Target: UPF0235 protein D5R98_06635 from Desulfonatronovibrio (possibly a single domain of it)

Target sequence: MDFLEKIDDSTWRVRILVQPGAKNSEIQGIQENRLKVRIQARPVEGKANKDLCSFLAQAIGIRKSQLQLEKGLTSRQKSILISGVSEDLRKIFIKKYNHFN

Starting antibody Fv: VH: DVQLQESGPSLVKPSQTLSLTCSVTGDSVLYRDWSWIRKFPGNRLEYMGYVEYDGDTYYNPSLKSRISITRDTSKNQYYLDLNSVTTEDTATYYCANGLDFYWGQGTLVTVSA VL: DIVLTQSPATLSVTPGNSVSLSCRASQSVRKNLHWYQQKSHESPRLLIKFASSLHSGIPSRFSGSGSGTDFTLSINSVETEDFGMYFCQQMEKDPLTFGGGTKLEIK

All structures and binding effects described here were predicted by computation, not measured. Antibody residues carry H: (heavy) or L: (light) and are numbered sequentially along each chain; unprefixed residues are the target's.

## Step 1: H:Y31 and H:D100

H:Y31->F/H:D100->E made predicted binding about the same, so the starting design remained the baseline. In CDR-H1, the tyrosine had packed against L69 and L73; phenylalanine kept both contacts and added E70 and K71, suggesting that the hydroxyl was dispensable. In CDR-H3, H:D100 had only grazed Q68, and glutamate found no lasting partner.

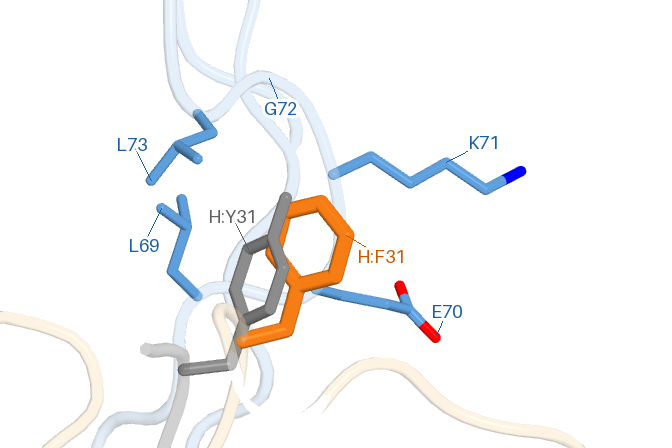
H:Y31->F beside target residues L69 to L73, with the old side chain gray, the new one orange and the target's residues blue. Each close-up shows one of several predicted models, with close polar atoms joined by dashes; the text follows the consensus of the predictions, so the two can differ.

## Step 2: L:S53 and L:D94

For L:S53->D/L:D94->K, predicted binding was far lower, and the pair was dropped. L:S53 in CDR-L2 had hydrogen-bonded to D9 and S10, while L:D94 in CDR-L3 had formed a salt bridge with R63. The variant could not be placed reliably on the target. Both mutations put like charges at former contact sites, so repulsion was plausible at either.

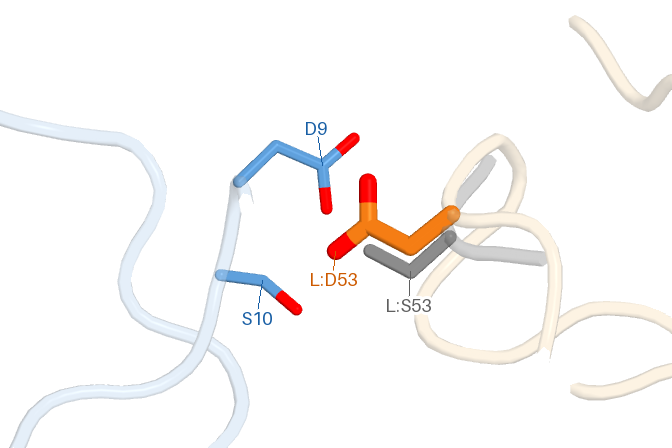
L:S53->D near D9 and S10, with the variant laid onto the baseline's pose.

## Step 3: H:E52 and H:Y53

With H:E52->K/H:Y53->W, the modelled interface was worse than that of the baseline, which stood. These CDR-H2 neighbours had addressed two helical residues: H:E52 paired with K64, and H:Y53 rested on C53. No trustworthy pose emerged. Swapping an acid for lysine opposite another lysine was the likelier problem, although the larger ring was not tested separately.

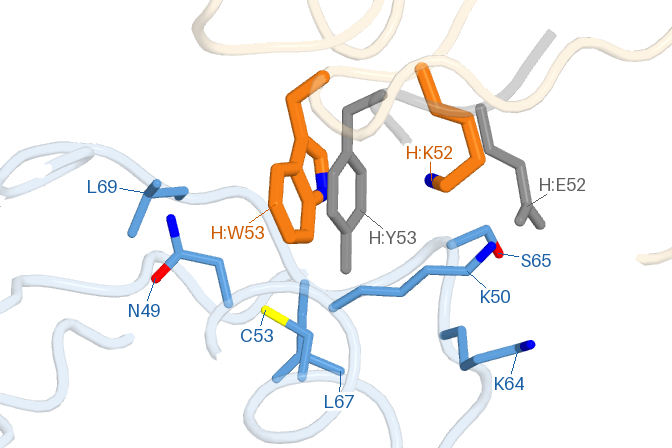
H:E52->K/H:Y53->W with nearby target residues, including K50, C53 and K64.

## Step 4: H:Y53 and L:S53

H:Y53->W/L:S53->T was predicted to favor complex formation and became the baseline. Where tyrosine had covered only C53, the broader tryptophan ring lay across N49, K50 and C53. L:T53 lost the hydrogen bond to D9 but kept the one to S10 and packed against D8. Either added surface could have helped. The result also pointed to H:K52 as the trouble in step 3.

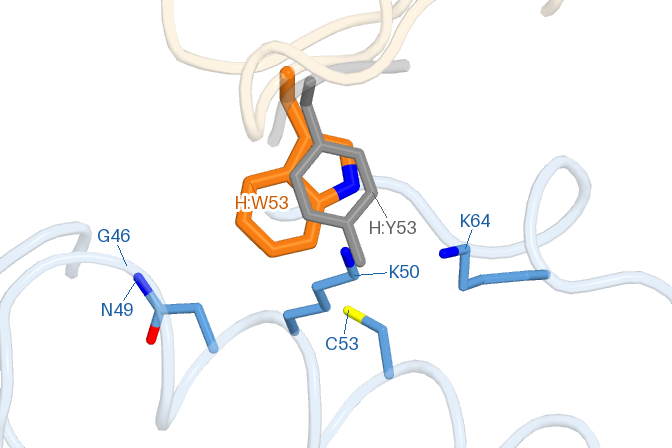
H:Y53->W with nearby target residues, including N49, K50 and C53.

## Step 5: H:D56 and L:R30

H:D56->Q/L:R30->N was a large predicted loss for binding and was discarded. H:D56 in CDR-H2 had made a salt bridge with K50, and L:R30 in CDR-L1 had hydrogen-bonded to the G61 backbone. The variant's position on the target was uncertain. A neutral glutamine cannot replace a charge pair, and asparagine has less reach than arginine, so either change may have removed an anchor.

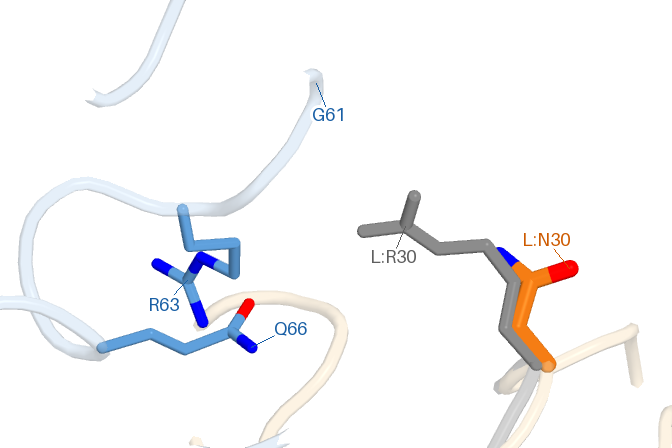
L:R30->N near G61, R63 and Q66, with the variant laid onto the baseline's pose.

## Step 6: H:Y31 and H:D33

The expected effect of H:Y31->R/H:D33->Y on affinity was detrimental, and the baseline stayed. H:Y31 had by now been packing on L69, E70, K71 and L73, whereas arginine merely brushed Q68. H:Y33 hydrogen-bonded to R63 and packed on S65, which the aspartate had hardly reached.

The pose shifted, bringing new contacts with S83 and S86 but breaking the L:K49 salt bridge to D8 and the packing of H:W53 on N49. The gains apparently did not repay these losses and that of the ring at H:31.

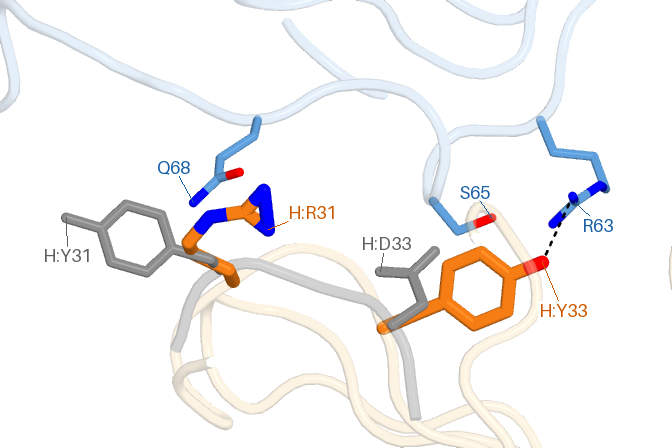
H:Y31->R/H:D33->Y near R63, S65 and Q68, with the old binder laid onto the new pose.

## Step 7: L:K31 and L:N32

L:K31->N/L:N32->L made predicted binding stronger, and both mutations were carried forward. These CDR-L1 positions had done little: L:K31 had no consistent contact, and L:N32 only skimmed Q66. Now L:N31 hydrogen-bonded to the G84 backbone, and L:L32 packed against R63 and Q66, whose long side chains offer some nonpolar surface. Packing on S65 passed from H:L99 to L:M91. Putting two idle positions to work probably explained the gain.

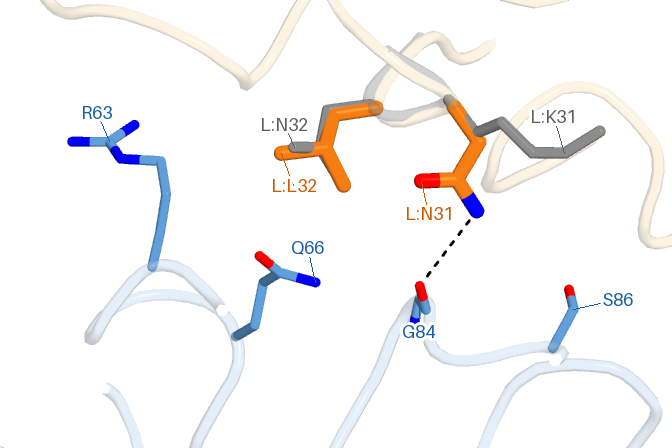
L:K31->N/L:N32->L beside R63, Q66, G84 and S86.

## Step 8: H:D56, L:N31 and L:E92

For H:D56->E/L:N31->Q/L:E92->Y, computed binding was lower, and the set was not kept. Locally, little seemed amiss: H:E56 retained the K50 salt bridge and added packing, L:Q31 still bonded to the G84 backbone, and L:Y92 in CDR-L3 kept its backbone hydrogen bond to R63 while also packing on it. However, R63 lost its salt bridge with L:D94, its backbone bond from L:M91 and its packing with L:L32. The bulky tyrosine may have disturbed this network.

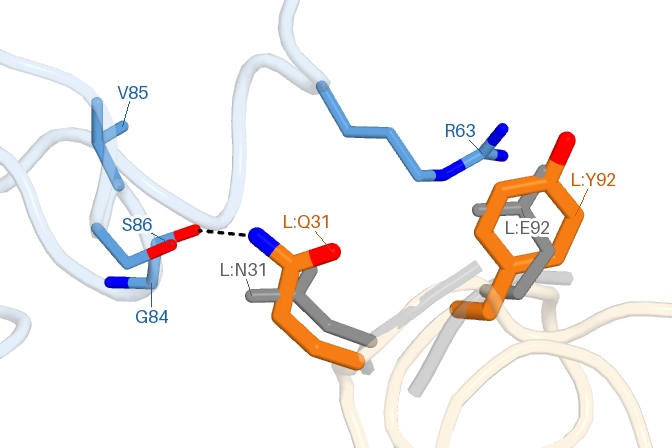
L:N31->Q/L:E92->Y beside R63, G84, V85 and S86.

## Step 9: H:E52 and L:D94

With H:E52->D/L:D94->L, the predicted interface was far worse than the baseline's, and the pair was set aside. The original acids had paired with K64 and R63, and the variant gave no dependable pose. Leucine removed the charge facing R63, while the shorter aspartate may have struggled to reach K64. Their separate costs remained unknown.

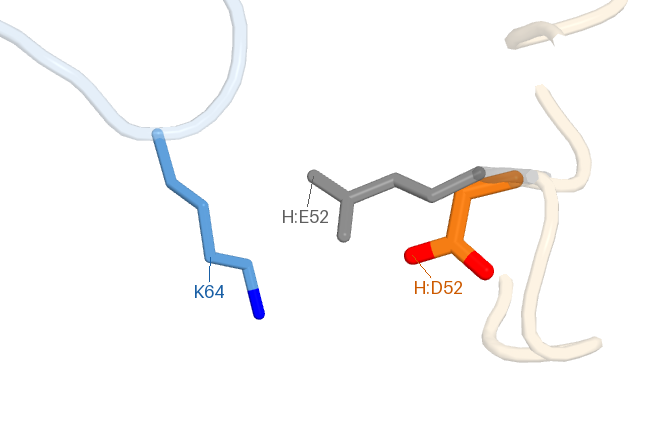
H:E52->D beside K64.

## Step 10: H:D100, L:H55 and L:M91

H:D100->G/L:H55->F/L:M91->L likely favored complex formation, according to the prediction, and became the baseline. Glycine gave up the faint contact of H:D100 with Q68, and L:55 in CDR-L2 had no stable target contact before or after. L:M91 in CDR-L3 had packed on S65 and hydrogen-bonded to R63 through its backbone; leucine only grazed R63.

Elsewhere, H:R32 gained a hydrogen bond to the L69 backbone and H:D54 packed on K50, while H:L30 left L73 and H:Y31 left L69 and E70. These contacts did not clearly explain the improvement.

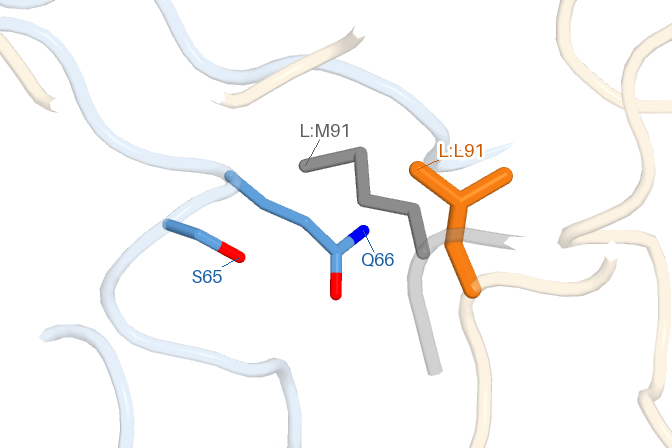
L:M91->L near S65 and Q66.

## Step 11: H:D54, H:D56 and L:L91

H:D54->G/H:D56->E/L:L91->I was a predicted loss for binding, leaving the baseline in place. H:D54 in CDR-H2 had packed on K50 and formed salt bridges with both K50 and K64, all of which glycine gave up. H:W53 also traded its K50 contact for L69. H:E56 kept its K50 salt bridge and added packing, and L:I91 restored a backbone bond to R63. Losing the acid shared by two lysines seemed the likeliest cause.

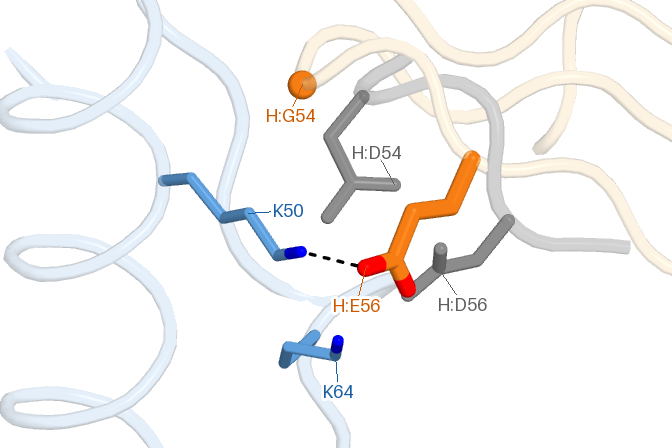
H:D54->G/H:D56->E beside K50 and K64.

## Step 12: H:Y50, L:L32 and L:L91

The modelled effect of H:Y50->R/L:L32->H/L:L91->I on affinity was strongly detrimental, and none was retained. H:Y50 in CDR-H2 had lightly touched R63; arginine placed a second positive charge close to it. L:H32 kept the packing on Q66 and added a hydrogen bond, while L:I91, like the leucine, barely met R63.

H:Y31 picked up G46, but the H:E52–K64 and H:D56–K50 salt bridges and the L:N31–G84 bond all disappeared. Repulsion from R63 may have unsettled the wider interface.

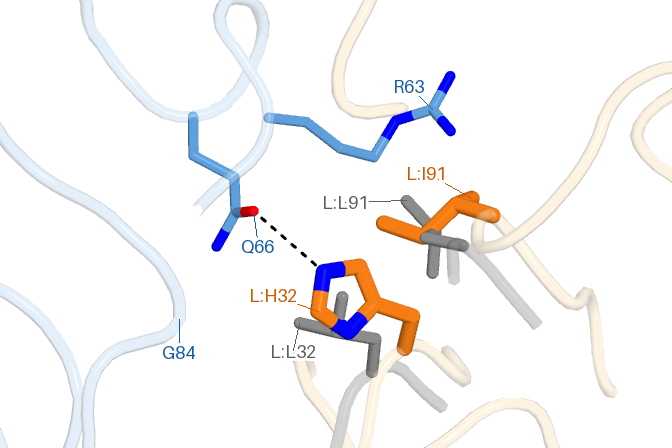
L:L32->H/L:L91->I near R63, Q66 and G84.

## Step 13: H:D33 and L:D94

H:D33->S/L:D94->E made predicted binding weaker, so the baseline was unchanged. Serine lost the marginal contact of H:D33 with S65, and L:E94 preserved the salt bridge to R63. H:L30 regained L73, but H:D54 lost its salt bridge with K50. That indirect loss may have mattered, though the contacts did not show which mutation caused it.

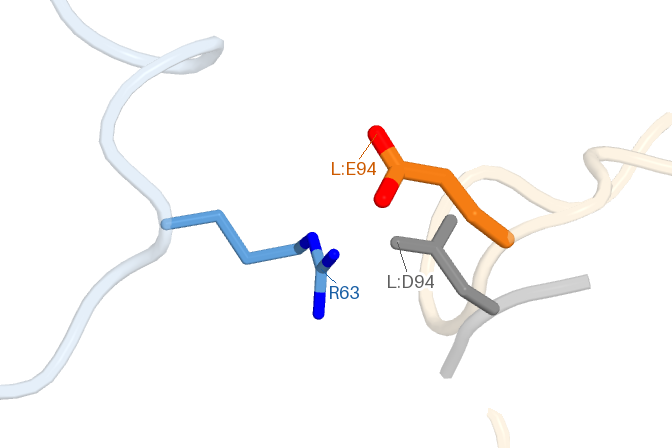
L:D94->E beside R63.

## Step 14: H:Y31 and L:L91

For H:Y31->N/L:L91->P, expected binding was much lower, and the pair was rejected. H:Y31 had packed on L73, whereas the small, polar asparagine only skimmed it and Q68 to E70. H:R32 switched its hydrogen bond from the L69 backbone to Q68. L:P91 touched R63 and S65 only lightly, and proline may have constrained CDR-L3. Together with steps 1 and 6, this suggested a preference for an aromatic ring at H:31.

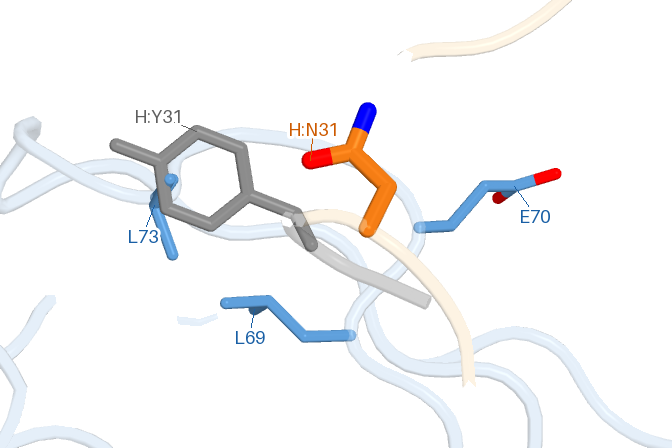
H:Y31->N near L69, E70 and L73, with the old binder laid onto the new pose.

## Step 15: H:D56 and L:K49

With H:D56->P/L:K49->R, the computed interface was far worse than the baseline's, and neither mutation was kept. Proline abolished the H:D56 salt bridge to K50 and may have distorted CDR-H2. At the framework position L:49, arginine maintained the salt bridge to D8 and added hydrogen bonds to S10 and T11. The proline was therefore the more plausible culprit, consistent with step 5.

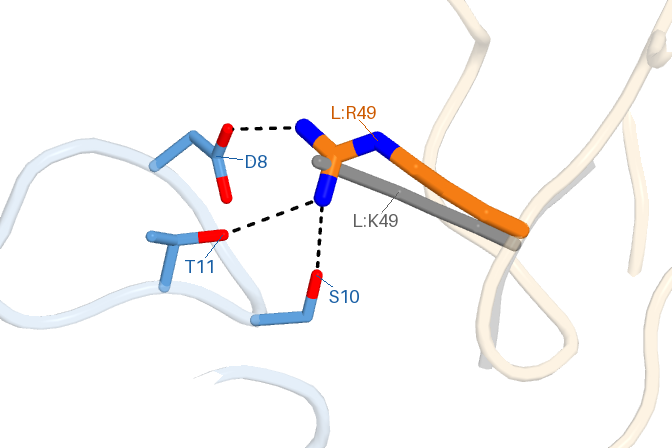
L:K49->R beside D8, S10 and T11.

## Step 16: H:R32, H:D33 and H:L99

H:R32->L/H:D33->N/H:L99->K was predicted to strongly disfavor complex formation and was dropped. H:R32 in CDR-H1 had packed on Q68 and bonded to the L69 backbone. H:D33 had been only just in contact with S65, and H:L99 in CDR-H3 with S65 and S83. No convincing pose was found. Leucine's side chain cannot donate a hydrogen bond, and the new lysine added positive charge facing a basic site; either could have contributed.

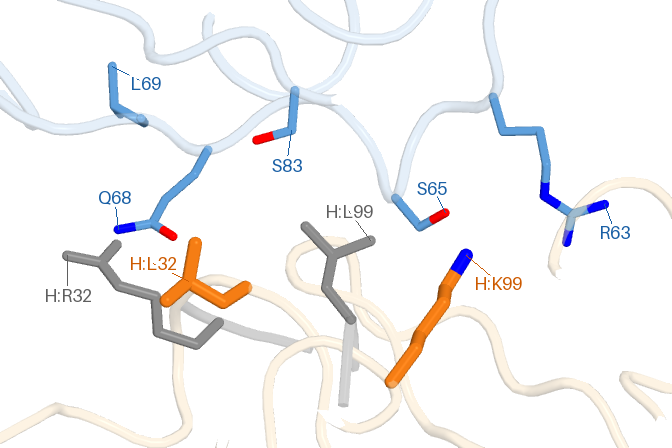
H:R32->L/H:L99->K near R63, S65, Q68, L69 and S83, with the variant laid onto the baseline's pose.

## Final design and target preferences

The best design came from step 10 and carried H:Y53->W/H:D100->G/L:K31->N/L:N32->L/L:S53->T/L:H55->F/L:M91->L. It was predicted to bind far better than the start, with moderate confidence in the modelled interface.

Final sequence: VH: DVQLQESGPSLVKPSQTLSLTCSVTGDSVLYRDWSWIRKFPGNRLEYMGYVEWDGDTYYNPSLKSRISITRDTSKNQYYLDLNSVTTEDTATYYCANGLGFYWGQGTLVTVSA VL: DIVLTQSPATLSVTPGNSVSLSCRASQSVRNLLHWYQQKSHESPRLLIKFASTLFSGIPSRFSGSGSGTDFTLSINSVETEDFGMYFCQQLEKDPLTFGGGTKLEIK

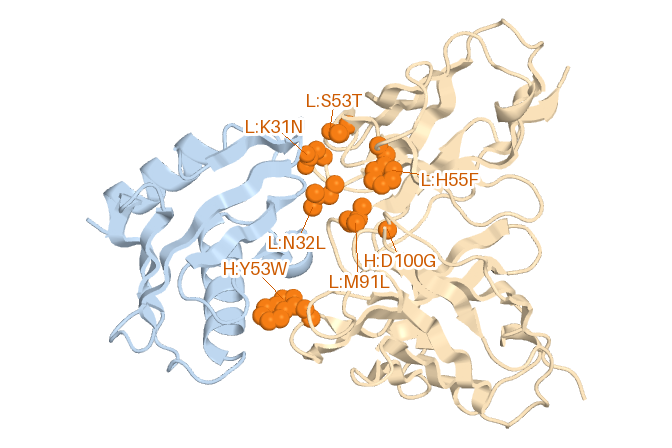
The final complex, with the target pale blue, the binder pale orange and side chains that differ from the start as orange spheres.

The predictions favored acids facing the target's basic residues: H:E52 for K64, H:D56 for K50, H:D54 for both, and L:D94 for R63, supported by the backbone of L:E92. The target's D8 instead paired with a base, L:K49.

Around these charges, the favored design had aromatic rings at H:31 against L73, at H:53 across N49, K50 and C53, and at L:50 against S10, S83 and G84, with leucine at L:32 against Q66. Hydrogen bonds came from H:R32 to the L69 backbone, L:N31 to the G84 backbone and L:T53 to S10.

Because mutations were always combined, single-position preferences remained inferences. The predictions argued against removing or reversing the acids, adding positive charge near R63, replacing the H:31 ring with a polar side chain, and placing proline at H:56 or L:91. Even swaps between aspartate and glutamate at the salt bridges appeared only in variants predicted to bind less well, so the original side-chain lengths were the safer choice.